Q: What surface does the binder cover on this target, a bacterial protein from the glutaredoxin family of arsenate reductase and related proteins?

Here is the target: MLRSLLMTRVSQVCHCAFCIDANALRLAQRSGGMAKVEAVATWRDSTLFSDQERAALAYAEAVSATPPVVDDALKAALRHHFSEQAITEMTSLLAFQNLSARFNAALDIPSQGLCVMPGEKHDA

And here is the starting minibinder, of 92 residues: GLKIIIKAALKAFRSGIDQILSAIKDKKLRKTVFSLLKEEAKKNLFDIANAYKNKDPGLKKSVEKIKDIMEKGFFDNGDKLPSFKEIDDFFN

Predicted structure:
Amino acid sequence: MLRSLLMTRVSQVCHCAFCIDANALRLAQRSGGMAKVEAVATWRDSTLFSDQERAALAYAEAVSATPPVVDDALKAALRHHFSEQAITEMTSLLAFQNLSARFNAALDIPSQGLCVMPGEKHDA
Amino acid sequence: GLKIIIKAALKAFRSGIDQILSAIKDKKLRKTVFSLLKEEAKKNLFDIANAYKNKDPGLKKSVEKIKDIMEKGFFDNGDKLPSFKEIDDFFN
């Protein structure tokens, strides 16, 4: 679940509709519904995310910013929740998703329409 | 079209995986990260191919062939990644 959460957030930050669609579906499947999917972009305003998930989401945003800024406070929060191995794995996945999301968005890869929000029409 | 985009993505993702792995000294962790990154790359590439099929159902057989080529040449390649030349040759 954490992996899909982070991939969805990076996809949103990179404005990759194709990536958001695919990763939001995976997040919905793993979390058993749409509640976390709908809250990811505004996670600071939500009570659905644990302190561990909130640290990881803050990290995903920090790594994905231009320029990226991961200050000492955020590093300390990460070490509180995650092993050094887990942080390296997360960082690798976040870096890769930035690469792939920017590639997909820049080339206008069409969205598959996999994750349809309530009330959203799939086709015209 | 789709062949051009897939070839470009394979090269870009190959380079990105190499660069990330080069920063990881621990052999066990590097293997774990390699497996994770291959999984994410495969999802992305197969999703691209499916998006094109959804837009043009006439591409169905081409998409199936492209997925098979990617699986056998890129993803079922053990601890290796194909060279840029090998990737070019997948679709020549």

A: It covers a mostly helical face with a hydrophobic centre at target Leu93, Phe96, Leu99 and Phe103. Around that lie the target's acidic Glu89, a basic cluster of Arg3, Arg26 and Arg30, and a loop carrying Ile109, Pro110 and Gln112. The binder meets this surface mainly through its first two helices, and every swap is in the binder. All structures and binding effects here are computed rather than measured.

Q: With the starting design as the baseline, I'm tempted to drop Phe13Trp/Val33Asp/Ala51Lys/Tyr52Met. Would I miss a predicted gain?

A: No, drop it; predicted binding declines sharply. In the baseline, binder Phe13 rests on target Phe96, Leu99 and Ser100, Val33 on target Glu89, and Ala51 and Tyr52 on target Pro110. The variant has no reliable pose. An aspartate beside Glu89 could be repelled, but no swap can be singled out.

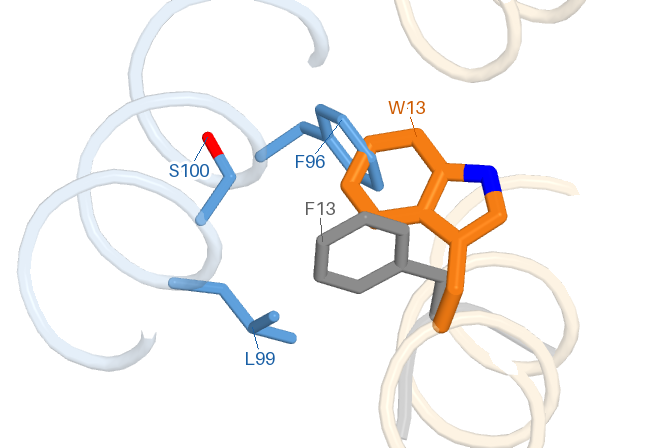
Phe13Trp is laid onto the earlier design's pose near target Phe96, Leu99 and Ser100, with the old side chain gray, the new one orange and target residues blue. Throughout, dashed lines are the polar contacts of just the one model drawn; the text follows the consensus of the predictions, so the two can differ.

Q: Is it true that Phe13Ile/Ile17Leu would leave predicted binding unaffected?

A: No, it is expected to drop steeply. Both original helix 1 residues touch target Phe96, and the variant cannot be placed with confidence. Losing a ring and reshaping its neighbour may spoil the fit, even though both stay hydrophobic.

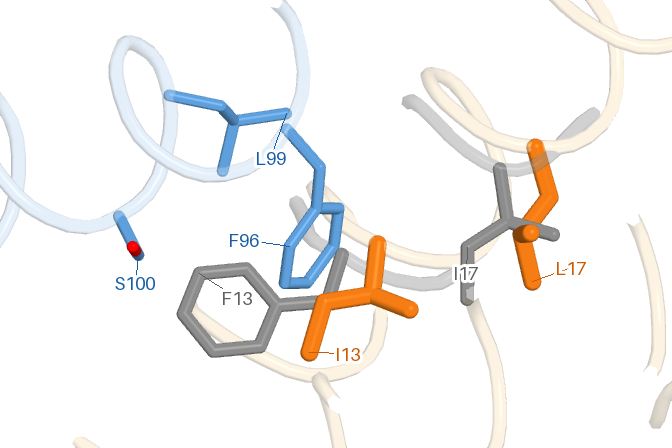
Phe13Ile/Ile17Leu is shown with target Phe96, Leu99 and Ser100.

Q: Is modelled binding enhanced by Asp47Glu?

A: No, it is predicted to be greatly diminished. Binder Asp47, in helix 2, lies against target Phe18, forms a salt bridge with Arg26 and hydrogen-bonds to Gln112. Where the glutamate would sit is uncertain, but it keeps the charge and adds a methylene, so the site seems sensitive to length.

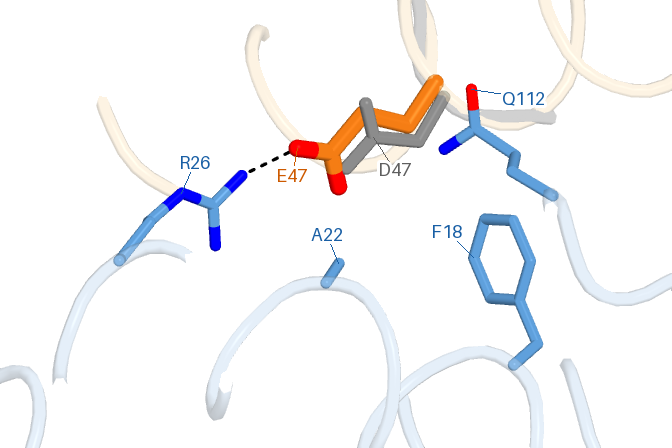
Asp47Glu is shown with target Phe18, Ala22, Arg26 and Gln112.

Q: Is Ala41Val something I'd regret ordering?

A: Probably; predicted binding gets worse. Either residue at this helix 2 position touches target Phe96. With valine, binder Ile17 and Ile20 lose that ring and Ala8 loses target Phe103, although binder Phe13 and Glu40 gain target Phe103 and Met7, respectively. The extra bulk seems to disturb the surrounding packing.

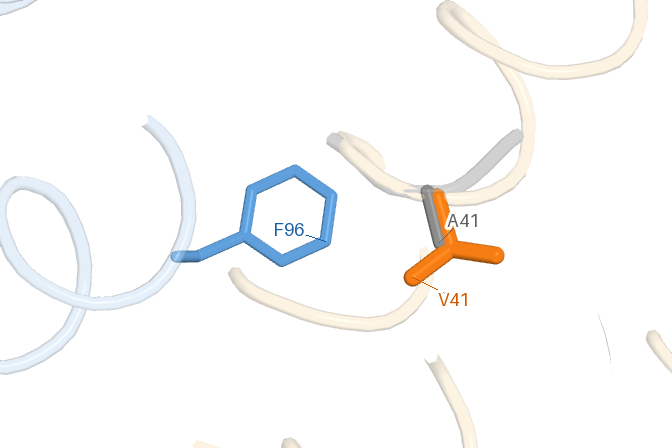
Ala41Val is shown with target Phe96.

Q: What is the expected outcome of Ile5Phe/Ile20Thr/Ile24Gln/Lys55Ile against the baseline?

A: Binding is predicted to be severely impaired. Binder Ile5 normally meets target Ile109, Ile20 meets Ser92 and Phe96, the loop residue Ile24 meets Thr88, and Lys55 meets Pro110. No trustworthy arrangement emerges for the variant. Making two isoleucines polar may cost hydrophobic contact, though the other swaps could matter too.

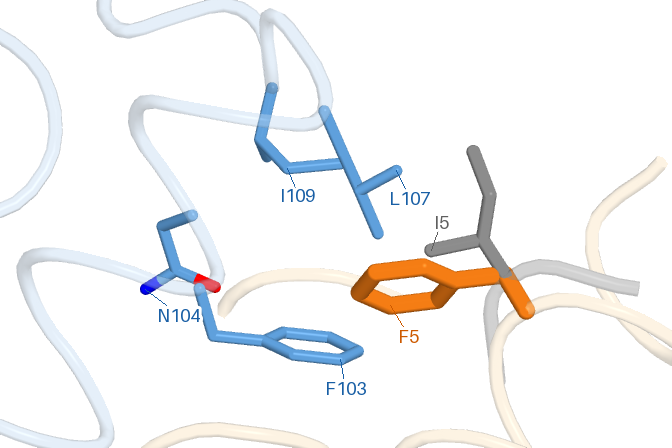
Ile5Phe is shown with target Phe103, Asn104, Leu107 and Ile109.

Q: Is predicted binding gained or reduced with Phe13Val/Leu36Phe/Asp47Leu/Ala51Glu?

A: Heavily reduced, by the prediction. The swaps alter binder residues that touch the target's hydrophobic centre, Glu89, Phe18 and Pro110, and the new contacts are unresolved. Valine offers less surface than phenylalanine, and leucine cannot make aspartate's polar bonds to target Arg26 and Gln112; either might contribute.

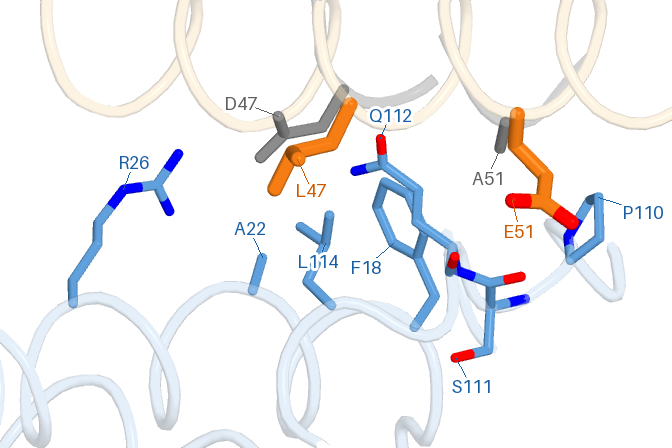
Asp47Leu/Ala51Glu is laid onto the earlier design's pose near target Phe18, Arg26, Pro110 and Gln112.

Q: Would dropping Lys43Phe mean missing a better predicted binder?

A: Yes, keep it; predicted binding is far better, and this becomes the baseline. Binder Lys43, in helix 2, holds a positive charge close to target Arg3, Arg26 and Arg30. Phenylalanine still lies against Arg26, and binder Glu40 now reaches target Met7. The likely benefit is relief from repulsion, with a flat ring that suits an arginine neighbour.

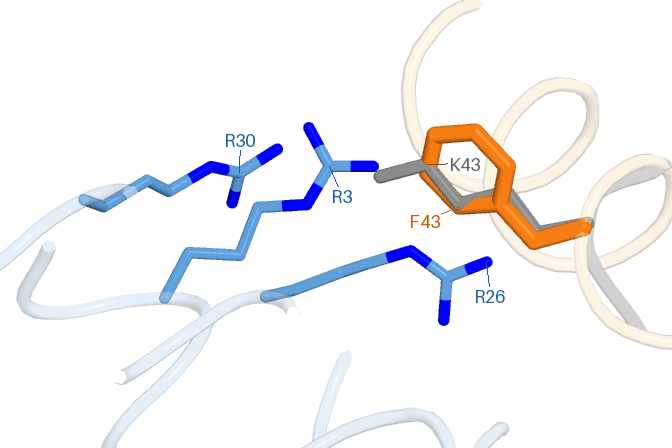
Lys43Phe is shown with target Arg3, Arg26 and Arg30.

Q: Would Val33Ala/Leu37Phe leave modelled binding as it is?

A: No, it is predicted to fall a long way. In helix 2, binder Val33 touches target Glu89 and Ser92, while Leu37 nestles among target Ser92, Leu93 and Phe96. With no dependable pose for the variant, a gap at one position and crowding at the other are only guesses.

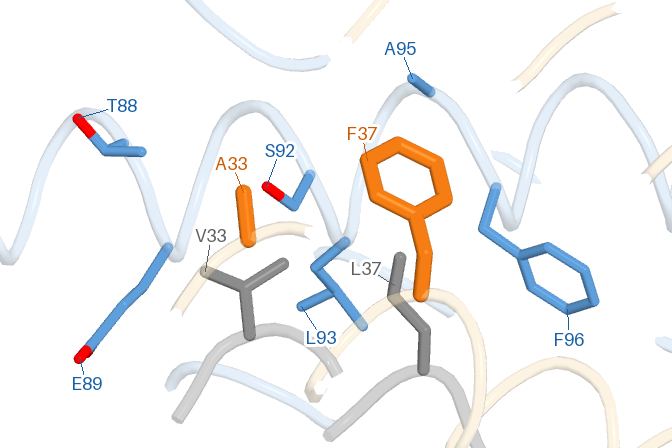
Val33Ala/Leu37Phe is shown with target Glu89, Ser92, Leu93 and Phe96.

Q: Does Phe13His/Asp47Asn enhance predicted binding?

A: Yes, the prediction improves, and both swaps join the baseline. Binder His13 keeps the old ring's contacts and adds a hydrogen bond to target Ser100. Binder Asn47 keeps target Phe18 and Gln112 and adds a backbone hydrogen bond with the latter, while the salt bridge to target Arg26 passes to binder Glu40. Binder Phe43 gains target Ala22 and Asn23, and Ile5 loses target Ile109. Similar shapes with extra hydrogen bonding may explain the gain, but the credit cannot be divided.

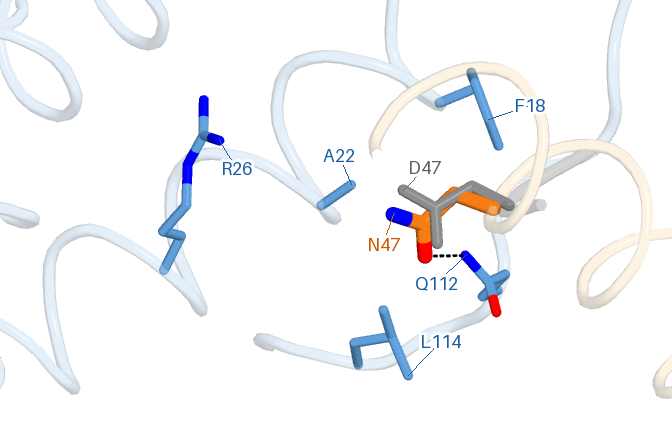
Asp47Asn is shown with target Phe18, Ala22, Arg26, Gln112 and Leu114.

Q: Would I regret ordering Glu40Pro/Phe43Ser/Asn47Thr/Asn50Met?

A: Probably; computed binding gets much worse. The step removes binder Glu40's salt bridges to target Arg3 and Arg26, Phe43's ring, and Asn47's amide beside target Gln112, which binder Asn50 only grazes. Proline may also distort helix 2, but the variant's placement is too uncertain to tell which change matters.

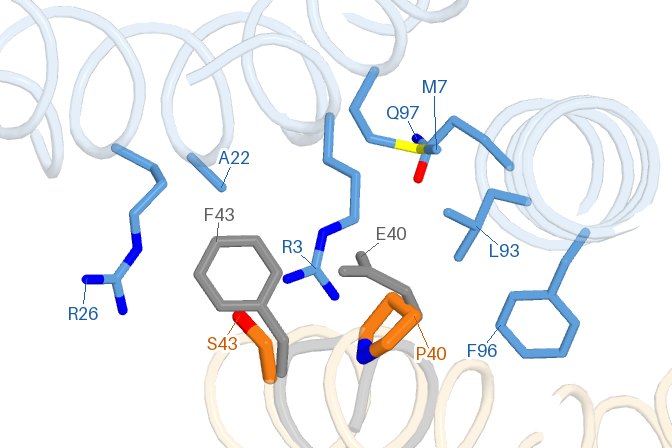
Glu40Pro/Phe43Ser is shown with target Arg3, Met7, Ala22, Arg26 and Phe96.

Q: How is Gly58Ser expected to compare with the baseline?

A: Predicted binding is comparable, and the swap is not kept. Neither residue at this helix 3 position makes lasting contact with the target. Binder Tyr52 loses target Pro110, apparently at little cost.

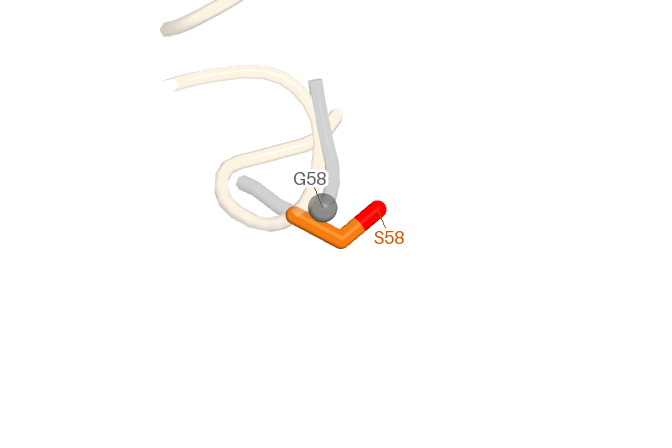
Gly58Ser is shown with no target residue near enough to draw.

Q: Does Ala9Arg/Val33Thr/Phe43Met/Asn47Ser raise or reduce predicted binding?

A: It greatly reduces predicted binding. In the baseline, binder Ala9 sits against target Phe103, Val33 against Glu89, Phe43 against Ala22, Asn23 and Arg26, and Asn47 against Phe18 and Gln112. A long, charged arginine may fit poorly in alanine's place, but there is no convincing pose, and the swaps come together.

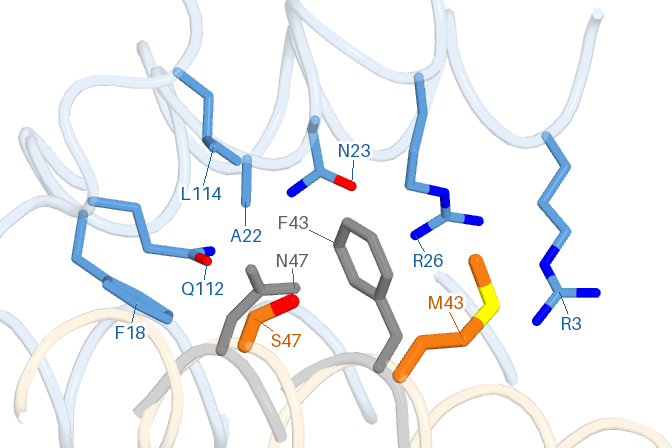
Phe43Met/Asn47Ser is shown with target Phe18, Ala22, Asn23, Arg26 and Gln112.

Q: If I leave Val63Ala off the panel, do I miss anything?

A: No, it is predicted to bind about the same, so the baseline stands. This helix 3 position has no stable target contact before or after. Binder Tyr52 picks up target Ile109 without evident benefit.

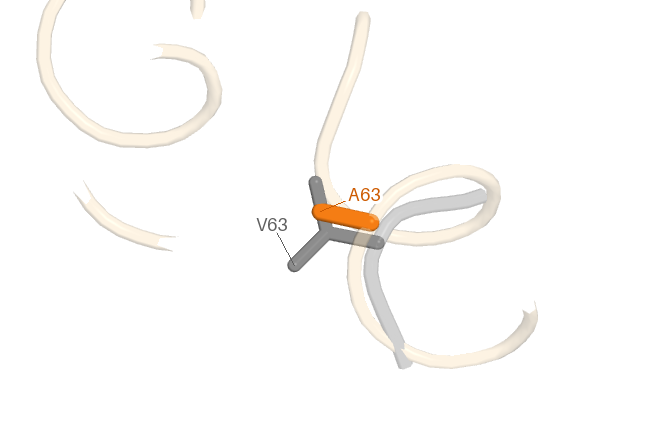
Val63Ala is shown with no target residue within drawing range.

Q: Is it true that Gly16Leu/Ile20Ser makes no predicted difference?

A: No, modelled binding drops sharply. In helix 1, binder Leu16 settles on target Phe96 and Leu99, which glycine only brushes, but Ser20 gives up isoleucine's contacts with target Ser92 and Phe96. Binder His13 loses target Leu99 and its hydrogen bond to Ser100, and Ala12 loses target Phe103. These central losses seem to outweigh new edge contacts from binder Ile5 and Thr32.

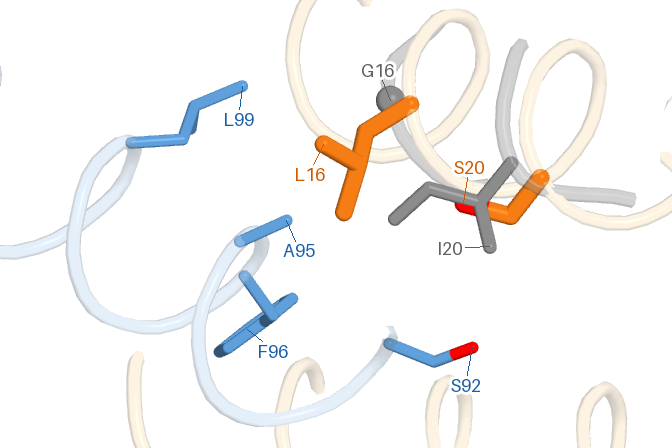
Gly16Leu/Ile20Ser is shown with target Ser92, Ala95, Phe96 and Leu99.

Q: Is computed binding enhanced by Ile4Ser/His13Tyr/Thr32Lys/Phe90Leu?

A: Yes, it is predicted to be enhanced, and all four swaps enter the baseline. Binder Thr32 hardly reaches target Glu89, whereas Lys32 lies along it and forms a salt bridge. Binder Tyr13 still covers target Phe96, Leu99 and Ser100, without histidine's hydrogen bond. Binder positions 4 and 90 make no persistent target contact. The new charge pair is a plausible cause, though it is not isolated.

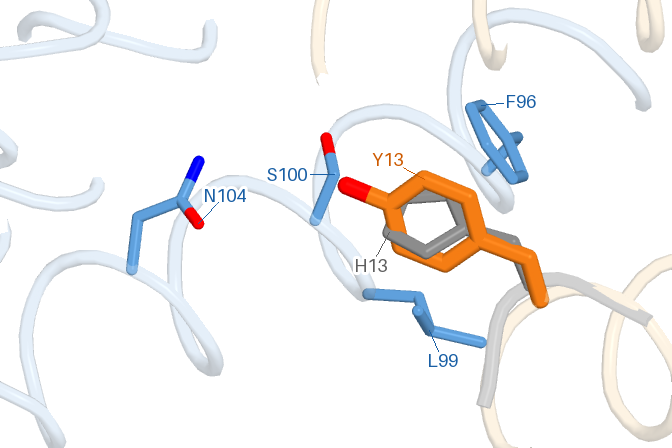
His13Tyr is shown with target Phe96, Leu99, Ser100 and Asn104.

Q: Is Tyr13Phe/Asp18Glu/Lys32Ser/Asn47Asp an order I'd regret?

A: Probably; predicted binding worsens. Binder Ser32 has a hydrogen bond to target Glu89 in place of the salt bridge. Binder Asp47 pairs with target Arg26 as Glu40 lets go of it, and lacks asparagine's hydrogen bonds to target Gln112. Binder positions 43 and 47 both lose target Ala22. Those losses may outweigh binder Phe13's added contact with target Phe103; binder position 18 stays off the interface.

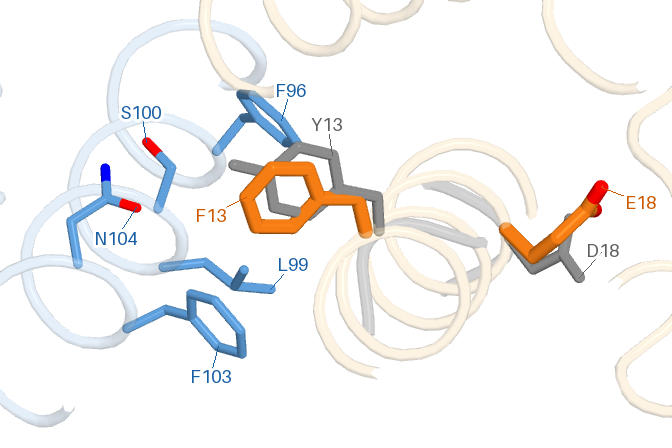
Tyr13Phe/Asp18Glu is shown with target Phe96, Leu99, Ser100 and Phe103.

Q: What should I expect from Leu29Asn relative to the baseline?

A: Binding is expected to be impaired. Binder Leu29, in helix 2, spans target Gln85, Thr88 and Glu89, while asparagine keeps only Thr88. Binder Glu40 and Ala41 also lose packing, though Val33 and Asn44 gain contacts. Leucine probably does better at covering the carbon-rich parts of these polar target side chains.

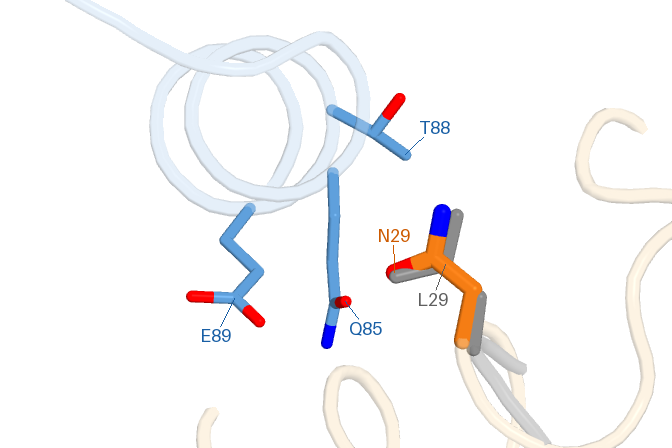
Leu29Asn is shown with target Gln85, Thr88 and Glu89.

Q: Which design comes out best overall?

A: The one carrying Ile4Ser/Phe13Tyr/Thr32Lys/Lys43Phe/Asp47Asn/Phe90Leu. It is predicted to bind far better than the starting design, with a confidently modelled interface.

Its sequence is: GLKSIIKAALKAYRSGIDQILSAIKDKKLRKKVFSLLKEEAKFNLFNIANAYKNKDPGLKKSVEKIKDIMEKGFFDNGDKLPSFKEIDDLFN

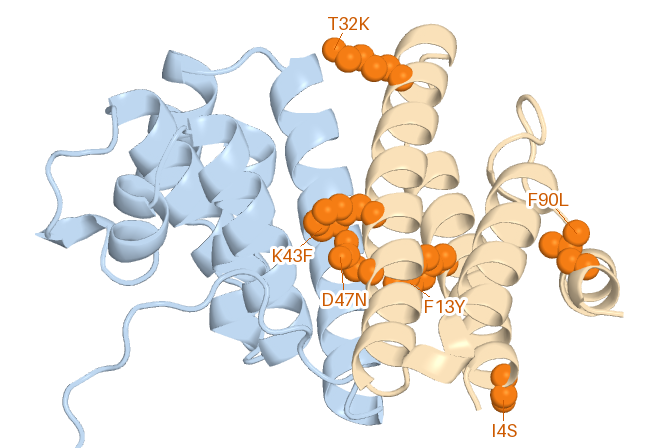
The whole final complex is shown with the target pale blue, the binder pale orange and the side chains that differ from the start as orange spheres.

Q: So what does this target want from a binder?

A: The predictions favor close hydrophobic packing around target Phe96 and Phe103: an aromatic ring at binder position 13, isoleucines at 17 and 20, leucine at 37, and small alanines at 9 and 41.

At the target's arginine cluster, they favor phenylalanine at binder position 43, the clearest single gain, with Glu39 and Glu40 supplying salt bridges. Binder Asn47 suits target Phe18 and Gln112, while binder Leu29 and Lys32 suit the region around target Glu89.

They argue against lysine at binder position 43, glutamate at 47, added bulk at 41 and a short polar residue at 29. The other preferences, including avoiding polar residues at binder position 20, rest on combined swaps or modelled contacts and are less certain.